Interviewer: The site on the P22AR C-terminal domain-containing protein from Avibacterium avium is mostly helical, with oily side chains lying among polar and charged ones. How does an 88-residue minibinder cover the first kind while satisfying the second?

The target sequence is: MCLRTQVKNNKAKNLEKPEKKYTFEFTEDTCLRFVSMWFALYNSLELLQQLHQPLSNLGSRFGSTAYTHYTEYQTILGIMKSVLEPMTEEFNPDPYEEAHYCKSLETLRSYQLKGLVRLVNNPTPPTRKYDV

The starting binder is: GKFDFNDSFGEEFVEVAEAALEVLKQSDDESTAEAVGELLFDAKAFAFAFAFFDGDDDDDDDDEGDFYKQYQDFNDAAIELLKQIKNN

Modelled complex:
């Protein structure tokens, strides 16, 4: 009993407890500022993607840095979209007075990580283990 | 244009990036490209920080010594430096 219980408890230790969650209250304006930060990252990465080749052609170490930032930080954009899009789903900022928030939200809502487009367009590809 | 951004808070960073591209097109010097890269990444970091605070336009239009003025001063200085590099 004791050894089996201890082994069973050790396997139960390997089961992850649900992550502790915290609740915060943010104004609509603060949530839109989070989207603005996301949009600034998105724009910066797009520019770095366009500038990495000229930098690399001249031998700057920032060429590879720009490429790495663009390619690897798309995951951050995708993860943050999954958080920010539900938080802002009902927001409709004024297109005249708040045009920058409108553009940021439009970009957030239309953003799709490469590869995710196929998963979204095919929402139940449950057993494609044999595809590479 | 080469960069298709709207005219919100990202416009100043686009100006810095366009100036950087012009220098990189004309340069054949590695140390120049390194300096341009460093300036570009400083401008990116500043633009990111500004994106969160750009909604504090309740302040006066007098461009007081606040974060928005520091951001504008940095971008103006960066563009001037890039123009000087381009002319060398």
């Amino acid at each position: 009993m004791c050894l089996r219980t201890q082994v069973k408890n050790n396997k139960a230790k390997n089961l992850e407890k649900p992550e502790k969650k915290y609740t915060f209250e943010f104004t609509e304006d603060t949530c839109l500022r989070f989207v603005s930060m996301w949009f600034a990252l998105y724009n910066s990465l797009e520019l770095l993607q366009q500038l990495h080749q000229p930098l690399s052609n001249l031998g700057s170490r920032f060429g590879s840095t720009a490429y790495t930032h663009y390619t690897e930080y798309q995951t951050i954009l995708g993860i943050m979209k999954s958080v920010l899009e539900p938080m802002t789903e009902e927001f409709n900022p004024d297109p005249y007075e708040e045009a920058h928030y409108c553009k940021s939200l439009e970009t957030l809502r239309s953003y799709q990580l490469k590869g995710l487009v196929r998963l979204v367009n095919n929402p139940t590809p449950p057993t494609r283990k044999y595809d590479v | 244009g080469k960069f298709d951004f709207n005219d919100s808070f990202g416009e100043e960073f686009v100006e810095v990036a366009e100036a950087a591209l012009e220098v990189l097109k004309q340069s054949d010097d590695e140390s120049t490209a390194e300096a341009v890269g460093e300036l570009l990444f400083d401008a990116k970091a500043f633009a990111f920080a500004f994106a969160f605070f750009d909604g504090d336009d309740d302040d006066d239009d007098d461009d007081e010594g606040d974060f928005y003025k520091q951001y504008q001063d940095f971008n103006d200085a960066a563009i001037e430096l890039l123009k000087q590099i381009k002319n060398n």

Designer: We can compare variants with the parent, meaning the best design so far. All structures and binding effects here are computational predictions, not measurements. The starting binder has no reliably modelled placement on the target.

Interviewer: Describe the change in predicted affinity from K to L at binder position 44.

Designer: Predicted affinity rises. The binder now settles into a defined position, with L44, in its third helix, against the target's S44, L47 and L48. Leucine probably suits this largely oily patch, where burying lysine's charge would be costly. This variant becomes the parent.

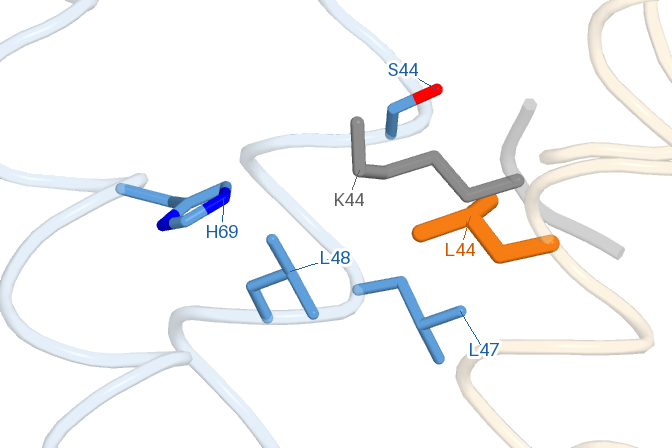
K to L at position 44 near target S44, L47, L48 and H69, with the old side chain gray, the new one orange and target residues blue. The close-ups each come from a single predicted structure, whose polar contacts are dashed; the text goes by what most predictions agree on, which may be fewer bonds.

Interviewer: What does N to P at position 6 do to affinity?

Designer: It reduces it in the model, so N6 stays. The asparagine, in the first helix, has no consistent target contact. Proline reaches target F39 and N43, but binder S8 loses its hydrogen bond to N43. The rigid ring may distort this stretch of backbone.

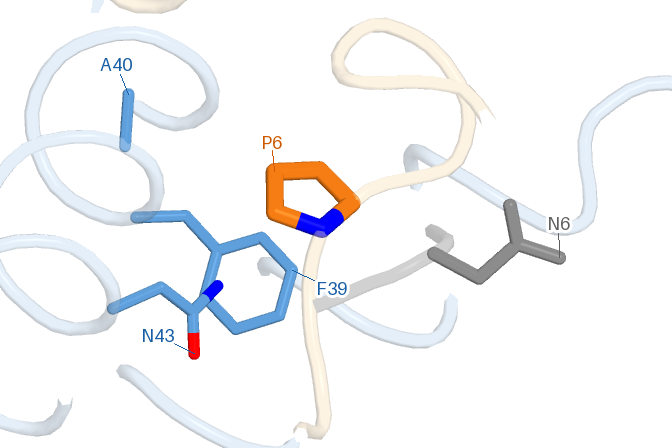
N to P at position 6 near target F39, A40 and N43, with the old binder laid onto the new pose.

Interviewer: Suppose we introduce F to L at position 5. What happens to binding?

Designer: Predicted binding stays about level. Both side chains rest against target N43 and L47 from the first helix, and binder S8 adds a contact with target A40. The aromatic ring seems dispensable, but with no clear gain the parent keeps F5.

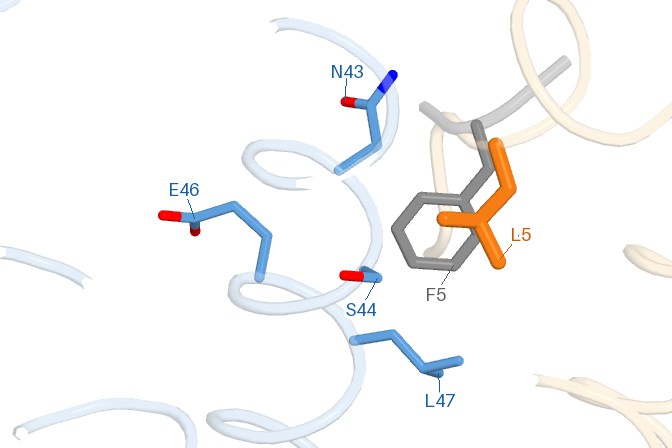
F to L at position 5 near target N43, S44, E46 and L47.

Interviewer: How does predicted affinity change with E to D at position 34?

Designer: It rises, and D34 is carried forward. Both acids, in the third helix, hydrogen-bond to target S60 and the backbone of R61. Aspartate gives up glutamate's salt bridge with R61 and its contact with F62, so the contacts alone don't explain the gain. Perhaps the shorter chain sacrifices less flexibility to make those hydrogen bonds.

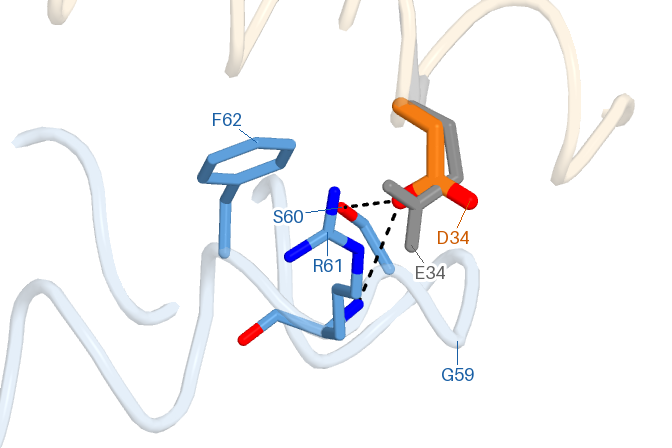
E to D at position 34 near target G59, S60, R61 and F62.

Interviewer: What does D to W at position 29 do?

Designer: It sharply reduces predicted affinity, and D29 stays. The aspartate sits in a loop and only grazes target L58, yet with tryptophan the binder has no dependable placement. So faint a contact can't explain that, though a bulky ring might disturb the loop.

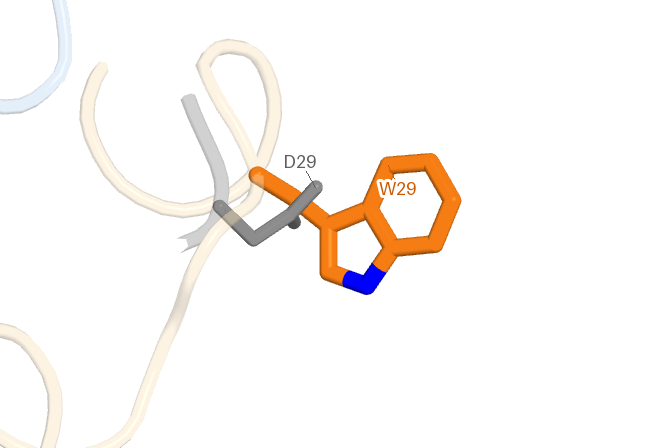
D to W at position 29, with no target residue close enough to be drawn.

Interviewer: If we make L to W at position 24, what happens to binding?

Designer: Predicted binding drops steeply. L24, in the second helix, nestles against target P54 and L55, whereas the tryptophan variant cannot be placed with confidence. The space probably fits leucine but not a double ring, and the parent is unchanged.

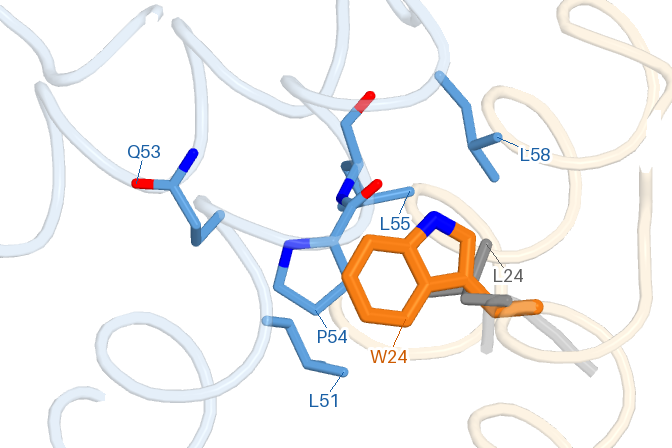
L to W at position 24 near target L51, P54, L55 and L58, with the variant laid onto the earlier design's pose.

Interviewer: Describe the effect of D to Q at position 34.

Designer: Predicted affinity falls, so D34 remains. Glutamine keeps the hydrogen bonds to target S60 and the R61 backbone, and leans on R61 and F62 instead of S60. It shares glutamate's length and lacks the charge, which suggests that a short acid best suits this loop edge beside an arginine.

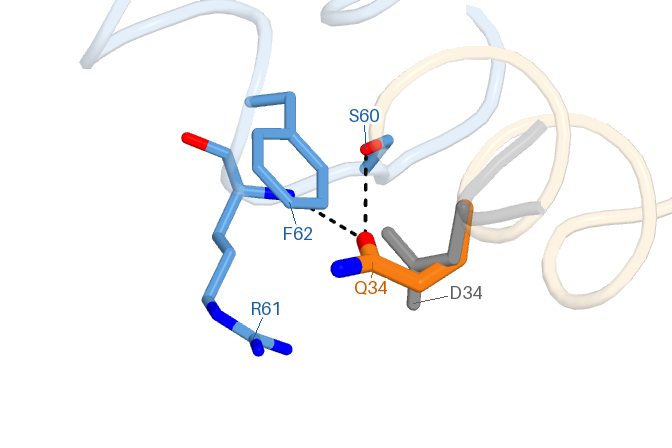
D to Q at position 34 near target S60, R61 and F62.

Interviewer: What does F to D at position 41 do to affinity?

Designer: It reduces it greatly in the model, so F41 stays. That ring, in the third helix, lies among target L48, F62, T65 and A66. With aspartate, no convincing complex emerges. A small, charged group would probably leave this mostly nonpolar hollow unfilled and be costly to strip of water.

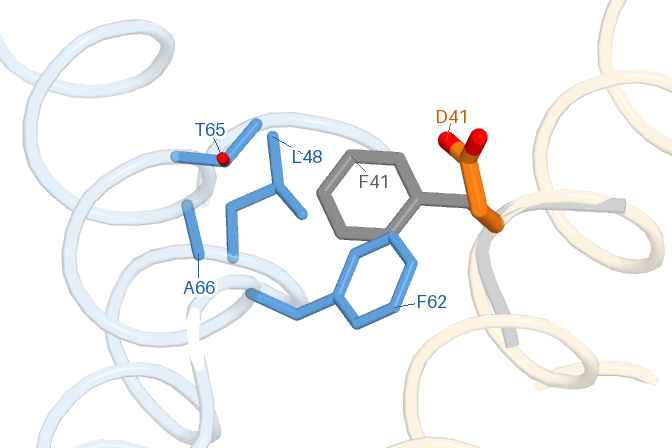
F to D at position 41 near target L48, F62, T65 and A66, with the variant laid onto the earlier design's pose.

Interviewer: Say we introduce D to F at position 34. What happens?

Designer: Computed binding decreases sharply, and the binder's placement becomes uncertain. Phenylalanine's side chain cannot make aspartate's hydrogen bonds to target S60 and the R61 backbone. Polar anchoring apparently matters more here than oily bulk. The parent keeps D34.

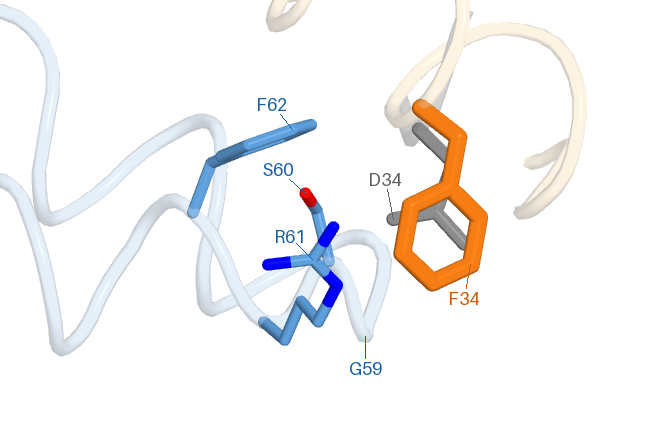
D to F at position 34 near target G59, S60, R61 and F62.

Interviewer: Describe the combined effect of S to T at position 27, D to T at position 28 and L to V at position 40.

Designer: Predicted affinity rises, and all three enter the parent. Loop positions 27 and 28 just brush target L58 before and after, while position 40, in the third helix, still meets target L51.

The contact changes lie elsewhere. Binder D34 gains a salt bridge with target R61 and a contact with F62, and binder F48 reaches target S44. Binder F5 loses target L47, binder F9 loses target N43, and binder D56 loses its salt bridge with target R33. The binder may be seated differently, but no single edit can take the credit.

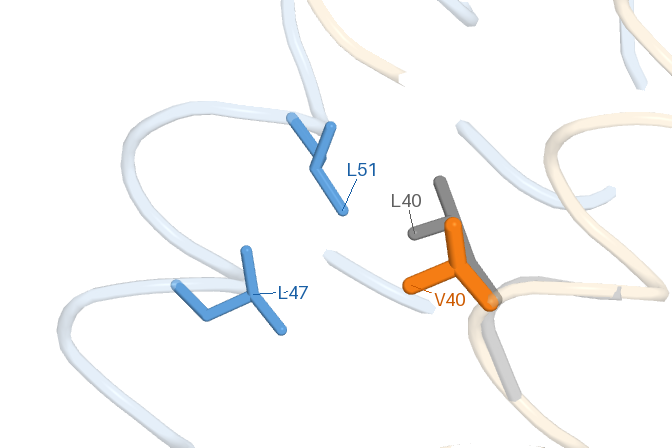
L to V at position 40 near target L47 and L51.

Interviewer: What does A to V at position 49 do to affinity?

Designer: It leaves it about the same in the model, so A49 stays. Neither residue at this third-helix position touches the target consistently, so the extra methyl groups probably have little to act on, although binder F5 regains target L47.

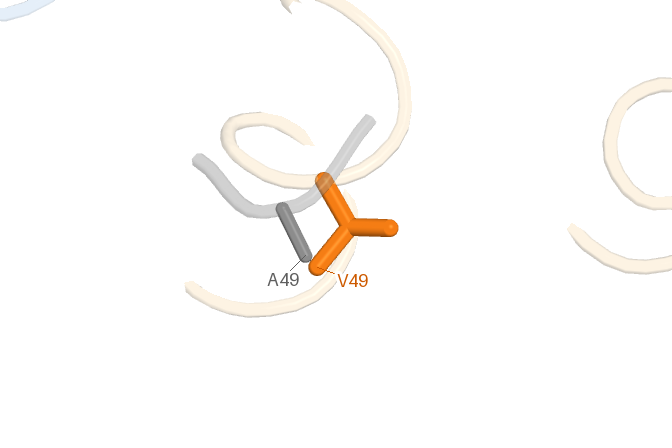
A to V at position 49, with no target residue close enough to be drawn.

Interviewer: If we introduce A to L at position 17, what happens to binding?

Designer: Predicted binding decreases. Alanine, in the second helix, touches target L47, and leucine reaches both L47 and L51. More contact need not mean a better fit, and the larger side chain may crowd the helices. The parent keeps A17.

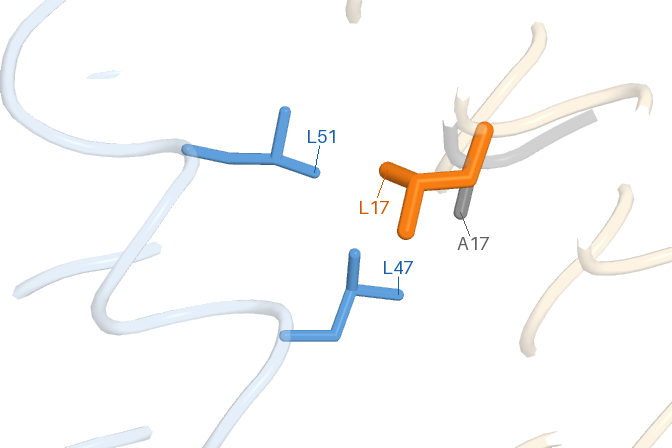
A to L at position 17 near target L47 and L51.

Interviewer: Describe the effect of A to L at position 17 together with D to S at position 29 and E to K at position 30.

Designer: Predicted affinity falls, and none is kept. Position 17 meets target L47 either way, and position 29 has no lasting contact. In the third helix, E30 touches target L58 and G59, but lysine retains only G59. Binder D4 loses its salt bridge with target K103, and binder V40 loses target L51. L17 is unfavorable alone, so the other two edits can't be judged separately.

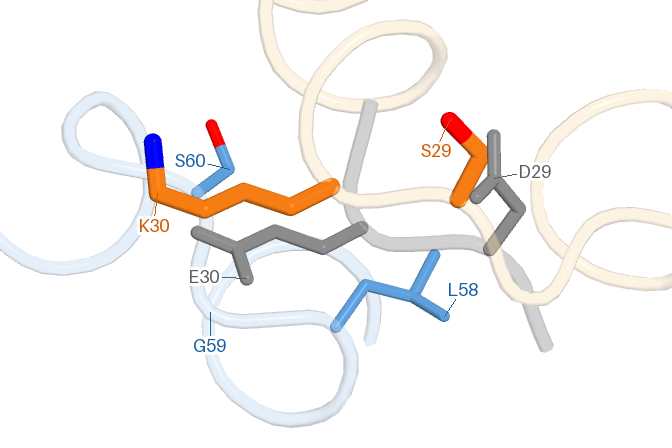
E to K at position 30 and D to S at position 29, shown with target L58, G59 and S60.

Interviewer: What do L to F at position 24 and D to F at position 34 do together?

Designer: They greatly reduce predicted affinity, leaving no trustworthy binding arrangement, and both are dropped. In the parent, L24 meets target P54 and L55, while D34 holds S60 and R61 through polar bonds. F34 alone is enough to unsettle an earlier parent, so this says little about F24.

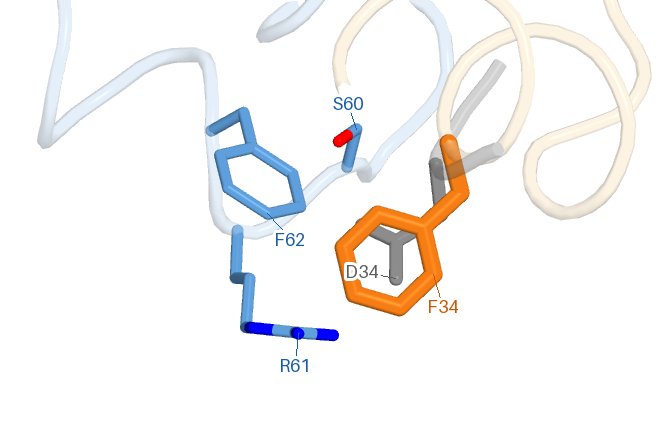
D to F at position 34 near target S60, R61 and F62, with the variant laid onto the earlier design's pose.

Interviewer: Suppose we make F to Y at position 5. What happens to binding?

Designer: Predicted binding decreases, so F5 stays. Phenylalanine touches target N43, whereas tyrosine finds no stable partner. Binder L24 gains target L58, but binder D4 loses its salt bridge with target K103. The added hydroxyl may be hard to accommodate, shifting this end of the binder.

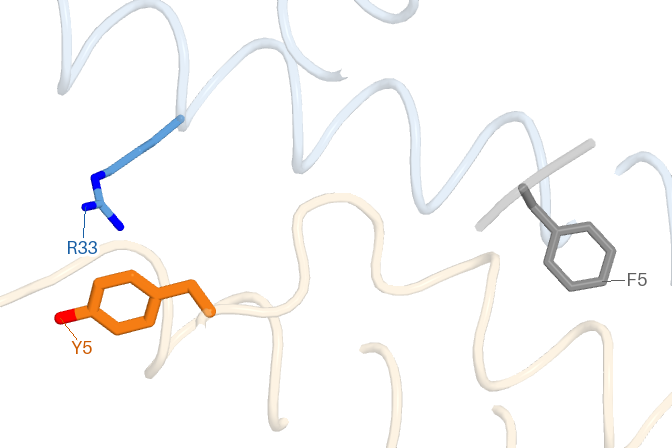
Y replacing F at position 5, shown with target R33 and the old binder laid onto the new pose.

Interviewer: Describe the change from F to L at position 5 with L to T at position 21.

Designer: Predicted affinity rises, and both are carried forward. L5 keeps the contact with target N43. In the second helix, L21 rests on target L51, which threonine only skims. Binder D4 gains a contact with target F39 and a backbone hydrogen bond to N43, and binder F41 reaches target H69, while binder F48 loses target S44. L5 alone is roughly neutral in an earlier parent, which hints at a role for T21 without isolating it.

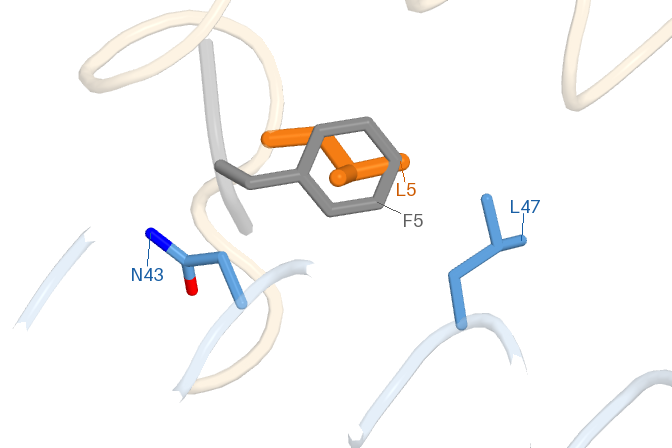
F to L at position 5 near target N43 and L47.

Interviewer: What does D to S at position 7 do to affinity?

Designer: It raises it in the model, and S7 is kept. Aspartate, in the first helix, touches target F39 and H100, hydrogen-bonding to H100 through both side chain and backbone. Serine keeps just the side-chain bond, and binder D4 loses target F39. However, binder K2 gains a salt bridge with target E106, and binder F3 reaches target N43. The smaller, neutral residue may let the start of the chain settle better.

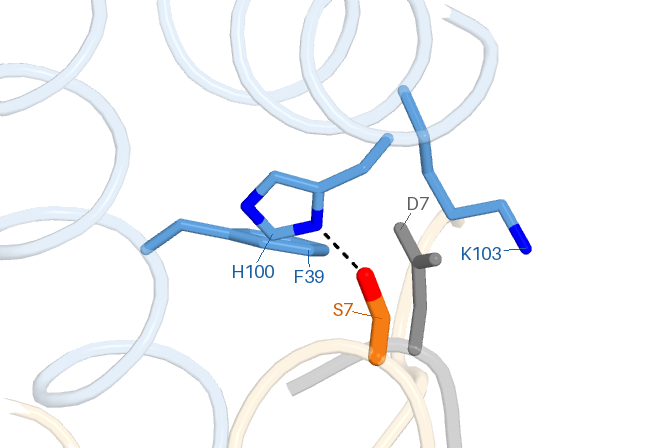
D to S at position 7 near target F39, H100 and K103.

Interviewer: Which design is best overall?

Designer: That S7 variant, which also carries L5, T21, T27, T28, D34, V40 and L44. Its predicted binding is far better than the start's, and its interface is modelled with confidence.

Its sequence is: GKFDLNSSFGEEFVEVAEAATEVLKQTTDESTADAVGELVFDALAFAFAFAFFDGDDDDDDDDEGDFYKQYQDFNDAAIELLKQIKNN

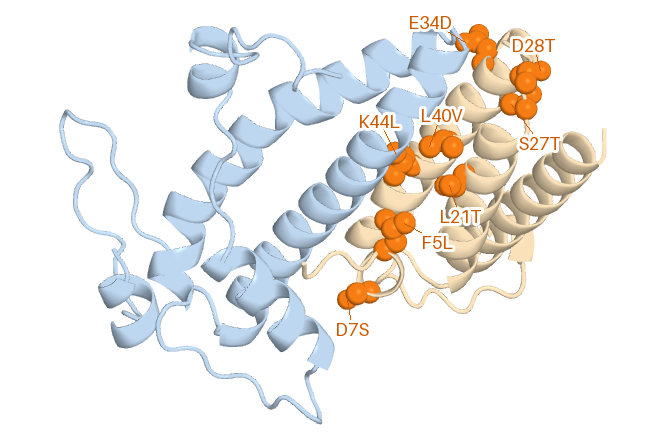
The whole final complex, with the target pale blue, the binder pale orange and side chains that differ from the start as orange spheres.

Interviewer: What does this target want from a binder?

Designer: The predictions favor a nonpolar center with well-matched sizes. Binder L44 covers target S44 and L48, binder F41 fills the hollow by target L48 and F62, and binder L24 meets target P54 and L55. Against target L47, they favor a small alanine at binder position 17 and accept leucine or phenylalanine at position 5.

At the edges, they favor short polar side chains: binder D34 for target S60 and R61, and binder S7 for target H100. The modelled complex also pairs binder K2 and D4 with target E106 and K103, and binder S8 with target N43.

They disfavor lysine at binder position 44, aspartate at 41, tryptophan at 24 or 29, glutamine and especially phenylalanine at 34, leucine at 17, proline at 6 and tyrosine at 5.